# Side-chain changes in a nanobody against a LuxR-family regulator

The target is a LuxR-family regulatory protein from Flavobacterium, or possibly one domain of it.

Target sequence: MESKSTKENQIHQIPAGLLLGDKRTEIFGCRTTKKTFFVTNGQTAHFNEICGKKKAQIFEQMLNDDAAIEDLKHLSQEEAIEKFAFCIYGAADHEADFCEEGELHKADNFICSNNCQCLKWKSKSITVDGIPLTAREIQIVTLMASDLADKQIASELNISESTLNTHKHNLFEKASVHSKSGLITKAINQKIIQ

Starting nanobody (VHH): QVQLVESGGGLVQPGGSLRLSCAASGFTSEPPIMAWFRQAPGKEREGVSWLYTEYGVTTYVDSVKDRFTISRHNANNTVYLQMNMLKPEDTAIYYCAAILRDTVRLTPDVADYWGQGTQVTVSS

The predicted pose of the binder on its target:
Amino acid sequence: MESKSTKENQIHQIPAGLLLGDKRTEIFGCRTTKKTFFVTNGQTAHFNEICGKKKAQIFEQMLNDDAAIEDLKHLSQEEAIEKFAFCIYGAADHEADFCEEGELHKADNFICSNNCQCLKWKSKSITVDGIPLTAREIQIVTLMASDLADKQIASELNISESTLNTHKHNLFEKASVHSKSGLITKAINQKIIQ
Amino acid sequence: QVQLVESGGGLVQPGGSLRLSCAASGFTSEPPIMAWFRQAPGKEREGVSWLYTEYGVTTYVDSVKDRFTISRHNANNTVYLQMNMLKPEDTAIYYCAAILRDTVRLTPDVADYWGQGTQVTVSS
Repeated sequence: MESKSTKENQIHQIPAGLLLGDKRTEIFGCRTTKKTFFVTNGQTAHFNEICGKKKAQIFEQMLNDDAAIEDLKHLSQEEAIEKFAFCIYGAADHEADFCEEGELHKADNFICSNNCQCLKWKSKSITVDGIPLTAREIQIVTLMASDLADKQIASELNISESTLNTHKHNLFEKASVHSKSGLITKAINQKIIQ
Repeated sequence: QVQLVESGGGLVQPGGSLRLSCAASGFTSEPPIMAWFRQAPGKEREGVSWLYTEYGVTTYVDSVKDRFTISRHNANNTVYLQMNMLKPEDTAIYYCAAILRDTVRLTPDVADYWGQGTQVTVSS
């Protein structure tokens, strides 16, 4: 195990594309303003400046997602592509969204806002240890991280407590945890919740 | 002065192929979307295929997916619809359309220019 106690190796994981010479591309956004950006080769720009080949790959993914199209059909092309990119790829991390050759990768976990319509999009793949979570399961994890009791959570989801308990046990098995606190800790660490 | 002229329609047996052409002229700039629509007797005009010209991205209505291909010839501003494995249900007047607005809506109401239409008949 290589562990360094100096501050040189305590620095954070650096987003892909942030350093000069890193020609990979990372998409990220601001949850408050919903504006989307990208960074590559040490330079950050607004999403609308991303090259057409990269934009086309995101657009193609969106066009193959019927739920996303239904939700975004009232927007212009550019607005829809940008919002789709934000919802799917909006987290800045060291795992690039586009490789150096410009190919789009599968998105990592990202929750763009609470109760976002995008949770039902097939392009939105939220996983725990690589195992996909359903939109209902994500809602339940989010509510379990709140100050609500199980009765209130069940009421909020318009289900019985018995049904909620079934979902919770399935979640514990999926996440390989034994408790609510274990589940919440893992969910935070894997960016399933904030 | 904008004109869209369709050609290539005709009578074909089930399982056959046709290639429709749409010659576009008079545009000051390339339309963001070129599309094919169709209208069967007694039915509303429906979308068939769309080409997003800036991005080179294509999409299709489910009923023609994997059978029809929209493409474009850059040199002469002509858009094509290759129709394979034709079925009697594909019988319709096919219209070329240009959409000048930057939209993801693909319904007939967003089309700014239409061609005259070309008849495709698939006899059983």

The site is mostly helical, with a short loop at Leu75 and Ser76. It combines the target's nonpolar Phe59, Met62, Leu63, Ile69, Leu72, Ala80 and Ile81 with polar residues such as Lys55, Glu60, Asn64, Lys73, Gln77 and Glu78. The nanobody approaches through its CDR2 and CDR3 loops. Numbering is sequential along each chain, and changed residues always belong to the binder. Every structure and outcome described here is a computational prediction, not a measurement.

## 1. Position 30

The first candidate changes Glu30 to Asp in CDR1, where the glutamate has no lasting contact with the target. It scores above the starting design and is carried forward. Asp30 makes no steady contact either, although the binder's Asp102 now rests against the target's Ser76. Any benefit is presumably indirect.

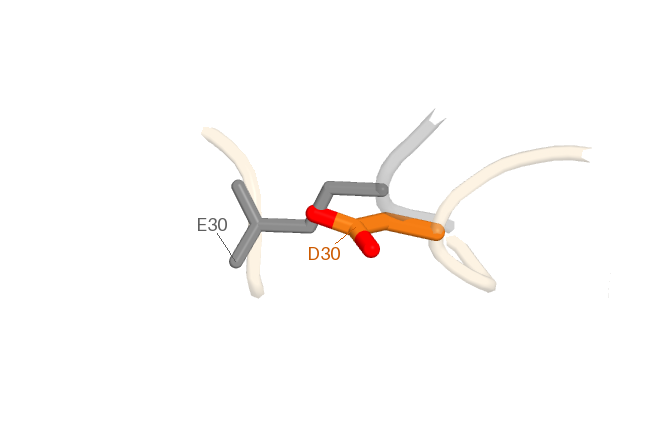
Glu30 to Asp, with the old side chain gray and the new one orange; target residues, blue in these close-ups, are too distant to appear. In every panel, a dashed line is a polar contact in that particular model; some don't hold up in repeat predictions, and the text doesn't count them.

## 2. Positions 102 and 103

In CDR3, Asp102 changes to Arg and Thr103 to Met. The aspartate touches the target's Ser76 and hydrogen-bonds to the backbone of Gln77, while the threonine bonds to Gln77 through its own backbone.

The candidate scores far below the best design so far and is dropped. It cannot be placed reliably on the target. Longer side chains may crowd this turn, but neither change can be blamed individually.

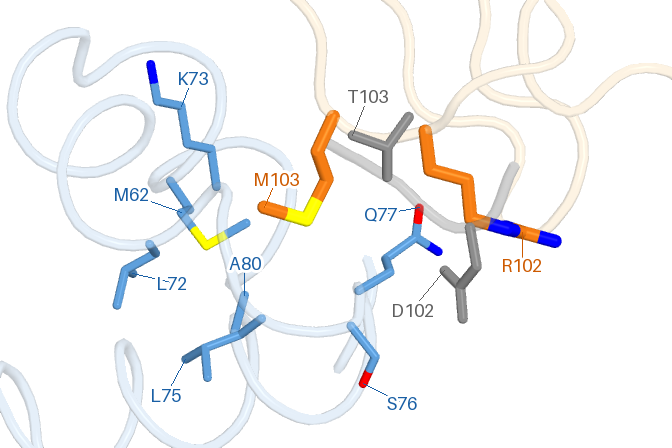
Asp102 to Arg and Thr103 to Met, near the target's Lys73, Leu75, Ser76 and Gln77.

## 3. Position 102

Asp102, the partner of the target's Ser76 and Gln77, changes to Gln. The substitution is predicted to be harmless, but with no gain it is not kept.

Gln102 lies against Gln77 without the hydrogen bond. The binder's Thr59 gains hydrogen bonds to the target's Asn64 and Leu63 backbone, while its Tyr55 leaves the target's Ile81. A negative charge at 102 appears dispensable.

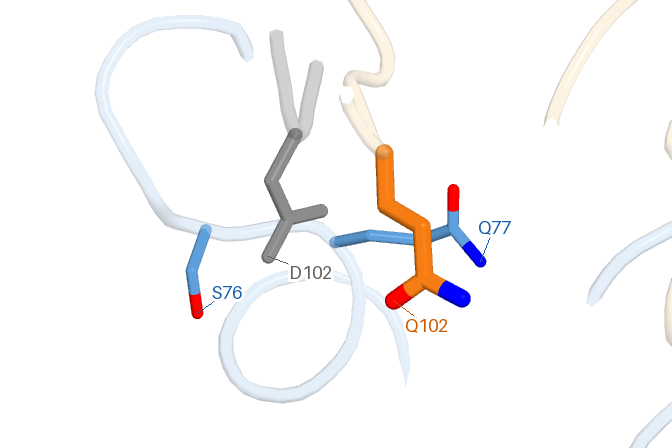
Asp102 to Gln, beside the target's Ser76 and Gln77.

## 4. Positions 101, 104 and 105

This candidate changes Arg101 to Asp, Val104 to His and Arg105 to Tyr in CDR3. Val104 nestles among the target's Phe59, Met62, Lys73 and Gln77. Arg105 only grazes the target's Lys73, and Arg101 has no stable partner.

The modelled interface deteriorates sharply, and the changes are discarded. No dependable binding arrangement emerges. Replacing both arginines makes the loop much more negative, which could matter, but the individual effects cannot be separated.

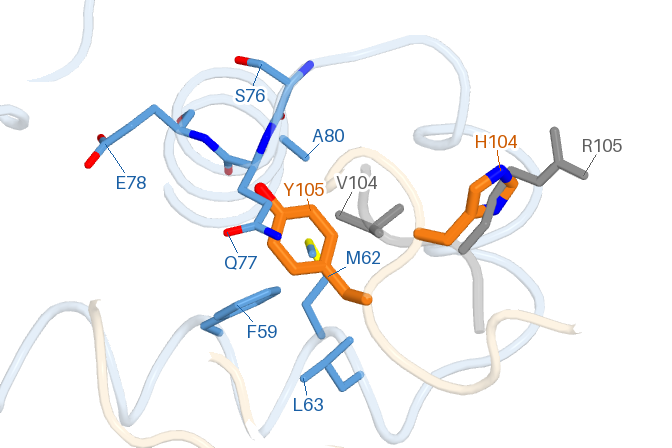
Val104 to His and Arg105 to Tyr, overlaid on the earlier pose near the target's Phe59, Met62, Leu63 and Gln77.

## 5. Positions 55, 103 and 104

Tyr55 changes to Asp, Thr103 to Ser and Val104 to Ala. The CDR2 tyrosine spans the target's Lys55, Ala56, Phe59, Gln77 and Ile81 and hydrogen-bonds to Glu78. Thr103 bonds to the target's Gln77, and Val104 sits by its Phe59 and Met62.

Together they are predicted to diminish binding greatly and are not retained. The model finds no convincing placement. Plausibly, both loops lose too much nonpolar surface, and Asp55 may also repel the target's Glu78.

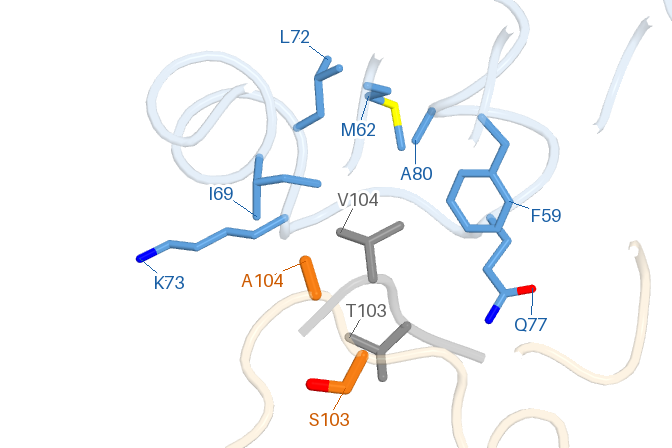
Thr103 to Ser and Val104 to Ala, overlaid on the earlier pose by the target's Phe59, Met62, Lys73 and Gln77.

## 6. Positions 54 and 55

In CDR2, Glu54 changes to His and Tyr55 to Val. The glutamate lies near the like charge of the target's Glu78, to which the broadly contacting tyrosine hydrogen-bonds. This pair scores below the best design so far and is set aside.

His54 has no steady partner, and Val55 touches only the target's Phe59. The binder's Asp102 and Thr103 also lose their hydrogen bonds to the target's Gln77. The lost contacts seem to outweigh any relief from charge repulsion.

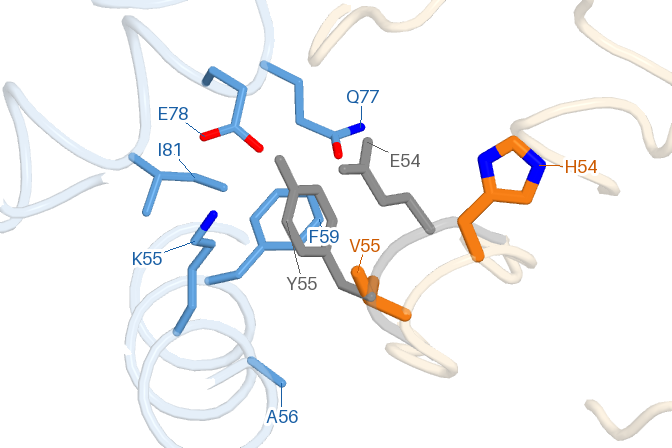
Glu54 to His and Tyr55 to Val, with the target's Lys55, Phe59, Glu78 and Ile81.

## 7. Position 32

Pro32 in CDR1, which just brushes the target's Gln77, changes to Glu. The change is predicted to be very harmful and is rejected.

The complex can no longer be modelled with confidence. So slight a contact hardly explains this. Proline's rigid ring may shape the loop, or a new charge may be unwelcome here.

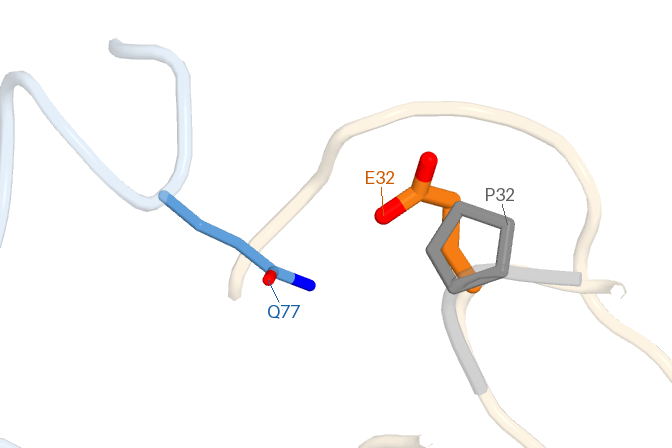
Pro32 to Glu, beside the target's Gln77.

## 8. Positions 102 and 104

Asp102 changes to Ala and Val104 to His. The aspartate engages the target's Ser76 and Gln77, and the valine its Phe59, Met62, Lys73 and Gln77. The modelled interface improves, making this the best design so far.

Ala102 scarcely reaches the target's Gln77. His104, however, contacts the target's Phe59, Met62, Ile69 and Ala80 and hydrogen-bonds to the Leu72 backbone. The binder's Thr59 also bonds to the target's Asn64. The larger ring may fill the pocket better, although it is not tested alone. Histidine at 104 is evidently not enough in itself to explain candidate 4.

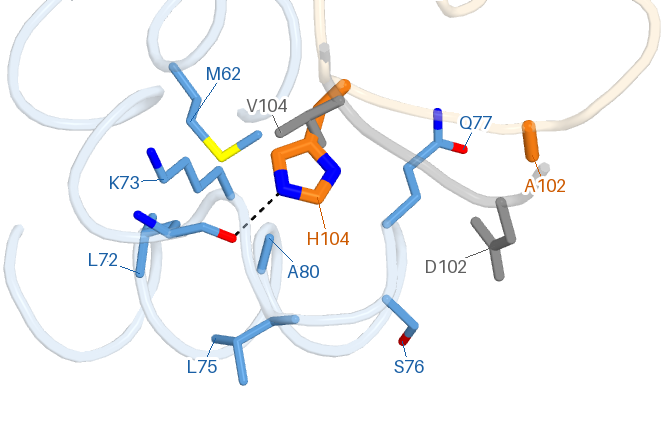
Asp102 to Ala and Val104 to His, among the target's Met62, Leu72, Lys73, Gln77 and Ala80.

## 9. Positions 58, 102 and 104

Thr58 changes to Lys, Ala102 to Thr and His104 to Leu. Thr58, in CDR2, skims the target's Glu60 and Asn64, Ala102 skims Gln77, and His104 fills the pocket between Phe59 and Leu72. The combination is predicted to diminish binding and is left behind.

Lys58 only grazes the target's Glu60, and Thr102 leans on Gln77. Leu104 meets the target's Met62, Ile69 and Lys73 but misses Phe59, Ala80 and the Leu72 bond. The binder's Thr59 and Thr103 lose hydrogen bonds too. Leucine's shape may suit the pocket poorly, though the other changes could contribute.

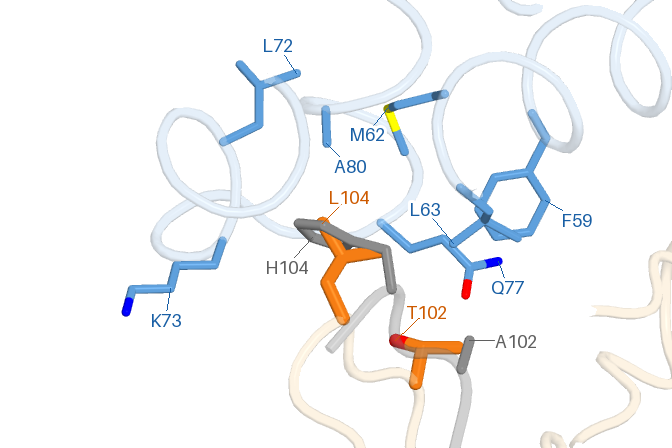
Ala102 to Thr and His104 to Leu, with the target's Phe59, Met62, Leu72 and Gln77.

## 10. Positions 103, 105 and 106

In CDR3, Thr103 changes to Phe, Arg105 to Lys and Leu106 to Gln. These residues respectively meet the target's Gln77, Lys73 and Leu63. The result scores far below the best design so far and is abandoned.

The nanobody shifts, and Phe103 enters the pocket while His104 loses the target's Phe59. Lys105 and Gln106 make only glancing contact, with the target's Asp66 and Leu63. The phenyl ring may compete with residue 104, so its extensive contacts could come at the expense of the overall fit.

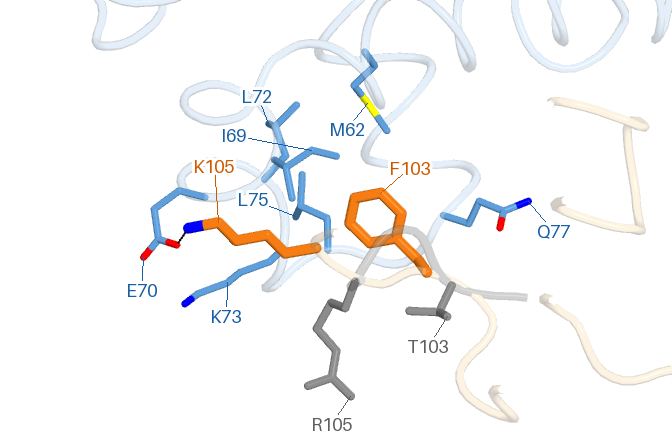
Thr103 to Phe and Arg105 to Lys, near the target's Met62, Ile69, Leu72 and Lys73.

## 11. Position 59

The binder's Thr59, in CDR2, changes to Ser. The threonine rests on the target's Leu63 and hydrogen-bonds to its backbone and to Asn64. The modelled interface deteriorates severely, so threonine stays.

Ser59 preserves both interactions with Leu63 but loses the Asn64 bond. Threonine's methyl group may help orient its hydroxyl, but the contacts do not account for so large an effect.

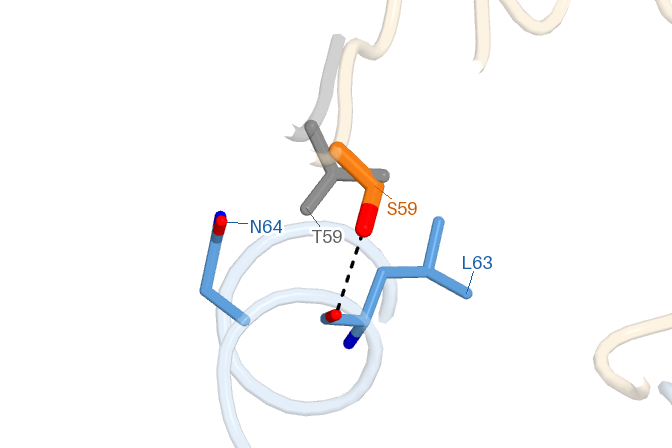
Thr59 to Ser, beside the target's Leu63 and Asn64.

## 12. Positions 52, 102 and 104

Tyr52 changes to Phe, Ala102 back to Asp and His104 to Ile. Tyr52, in CDR2, covers the target's Phe59 and Leu63, Ala102 brushes Gln77, and His104 occupies the pocket. The trio is predicted to boost binding and becomes the best design so far.

Phe52 keeps the tyrosine's partners and adds the target's Gln77, while Asp102 regains Ser76 and the Gln77 backbone bond. Ile104 gives up the hydrogen bond but touches the target's Phe59, Met62, Ile69, Leu72, Lys73, Gln77 and Ala80. Its branched hydrocarbon probably complements this largely nonpolar hollow, though the credit cannot be assigned to one change.

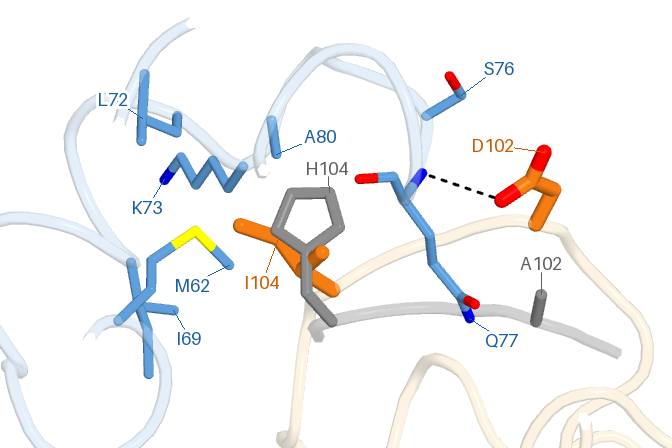
Ala102 to Asp and His104 to Ile, with the target's Met62, Ile69, Leu72, Ser76 and Gln77.

## 13. Positions 52, 55 and 103

Phe52 changes to Lys, Tyr55 to Arg and Thr103 to Trp. Both aromatic rings lie against the target's Phe59, and all three residues meet its Gln77. This set is predicted to be highly harmful and is not adopted.

No trustworthy complex results. Positive charges probably suit the nonpolar patch badly, and tryptophan may overcrowd the CDR3 turn.

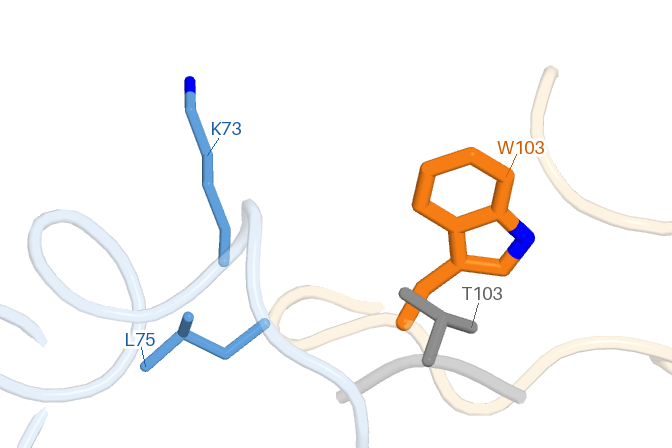
Thr103 to Trp, overlaid on the earlier pose near the target's Lys73 and Leu75.

## 14. Position 57

Val57 in CDR2, which contacts the target's Ala56, Phe59 and Glu60, changes to Ala. The candidate scores about level with the best design so far, and valine is kept.

Ala57 still reaches the target's Phe59 and Glu60, and the backbone of the binder's Thr58 gains a hydrogen bond to Glu60. Valine's extra bulk seems unnecessary, or is offset by that bond.

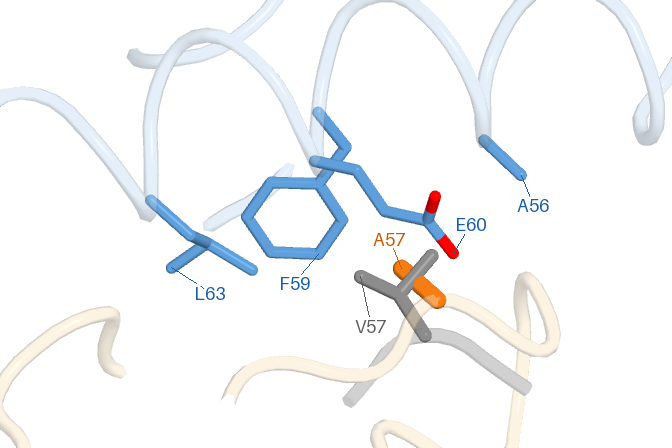
Val57 to Ala, with the target's Ala56, Phe59, Glu60 and Leu63.

## 15. Position 55

The binder's Tyr55 changes to Ile. The tyrosine touches the target's Lys55, Phe59, Gln77 and Ile81 and hydrogen-bonds to Glu78. The modelled interface neither improves nor deteriorates appreciably, and tyrosine remains.

Ile55 lies against the target's Lys55, Ala56 and Phe59, and the binder's Glu54 is no longer near the target's Glu78. Nonpolar coverage thus seems to matter more than the hydrogen bond, though eased repulsion may compensate.

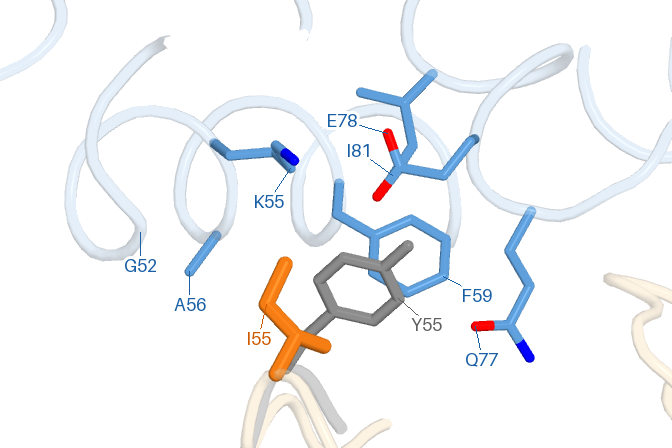
Tyr55 to Ile, with the target's Lys55, Ala56, Phe59, Glu78 and Ile81.

## 16. Positions 59, 104 and 105

Thr59 changes to Trp, Ile104 to Ser and Arg105 to Glu. Thr59 rests on the target's Leu63, Ile104 fills the pocket, and Arg105 lies along the target's Lys73. The candidate scores far below the best design so far and is dropped.

Its position on the target is uncertain. A small, polar serine would leave the pocket underfilled, though the bulky tryptophan and reversed charge may also be responsible.

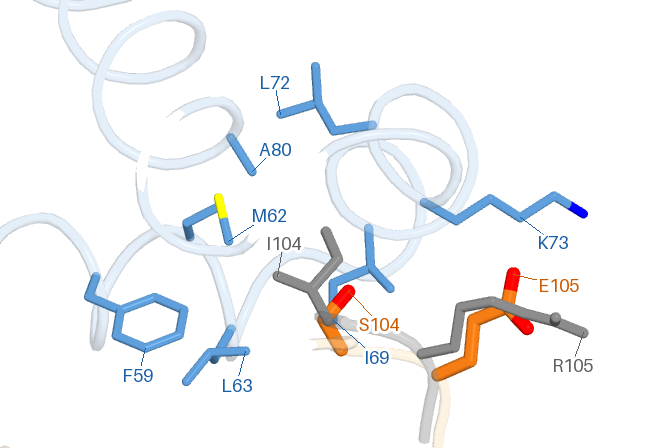
Ile104 to Ser and Arg105 to Glu, overlaid on the earlier pose among the target's Phe59, Met62, Ile69 and Lys73.

## The final design and what the target favors

Candidate 12 is the best overall, carrying Glu30 to Asp, Tyr52 to Phe and Val104 to Ile. It scores far above the starting design, and its predicted interface is moderately confident.

Final sequence: QVQLVESGGGLVQPGGSLRLSCAASGFTSDPPIMAWFRQAPGKEREGVSWLFTEYGVTTYVDSVKDRFTISRHNANNTVYLQMNMLKPEDTAIYYCAAILRDTIRLTPDVADYWGQGTQVTVSS

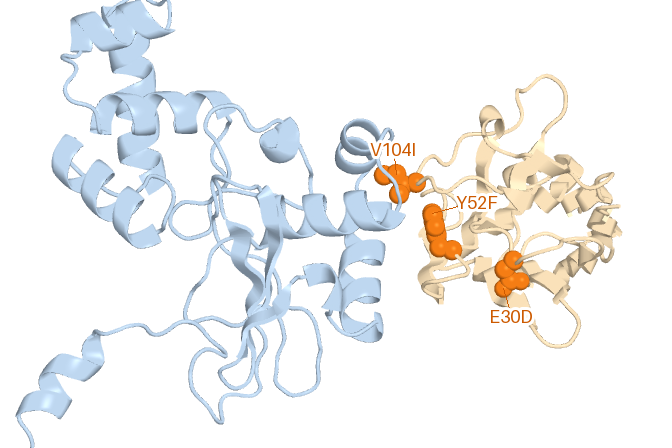
The final complex, with the target pale blue, the binder pale orange and side chains that differ from the start as orange spheres.

The predictions favor an interface built around the target's Phe59. Binder position 104 fills the adjoining pocket lined by Met62, Ile69, Leu72 and Ala80, with isoleucine or histidine in the leading designs. From CDR2, an aromatic ring at 52 covers the target's Phe59 and Leu63, and a substantial hydrophobic side chain at 55, tyrosine or isoleucine, covers its Lys55 and Phe59.

Around this core, the models favor keeping the binder's Pro32 and Thr59, along with Asp30, whose benefit is unexplained. Positions 57 and 102 tolerate some variation. Thr103 and Arg105 are prudent to retain, although neither is changed alone. The features to avoid, inferred mostly from combined changes, are charges at 52 or 55, a very small side chain at 104, and bulk at 103.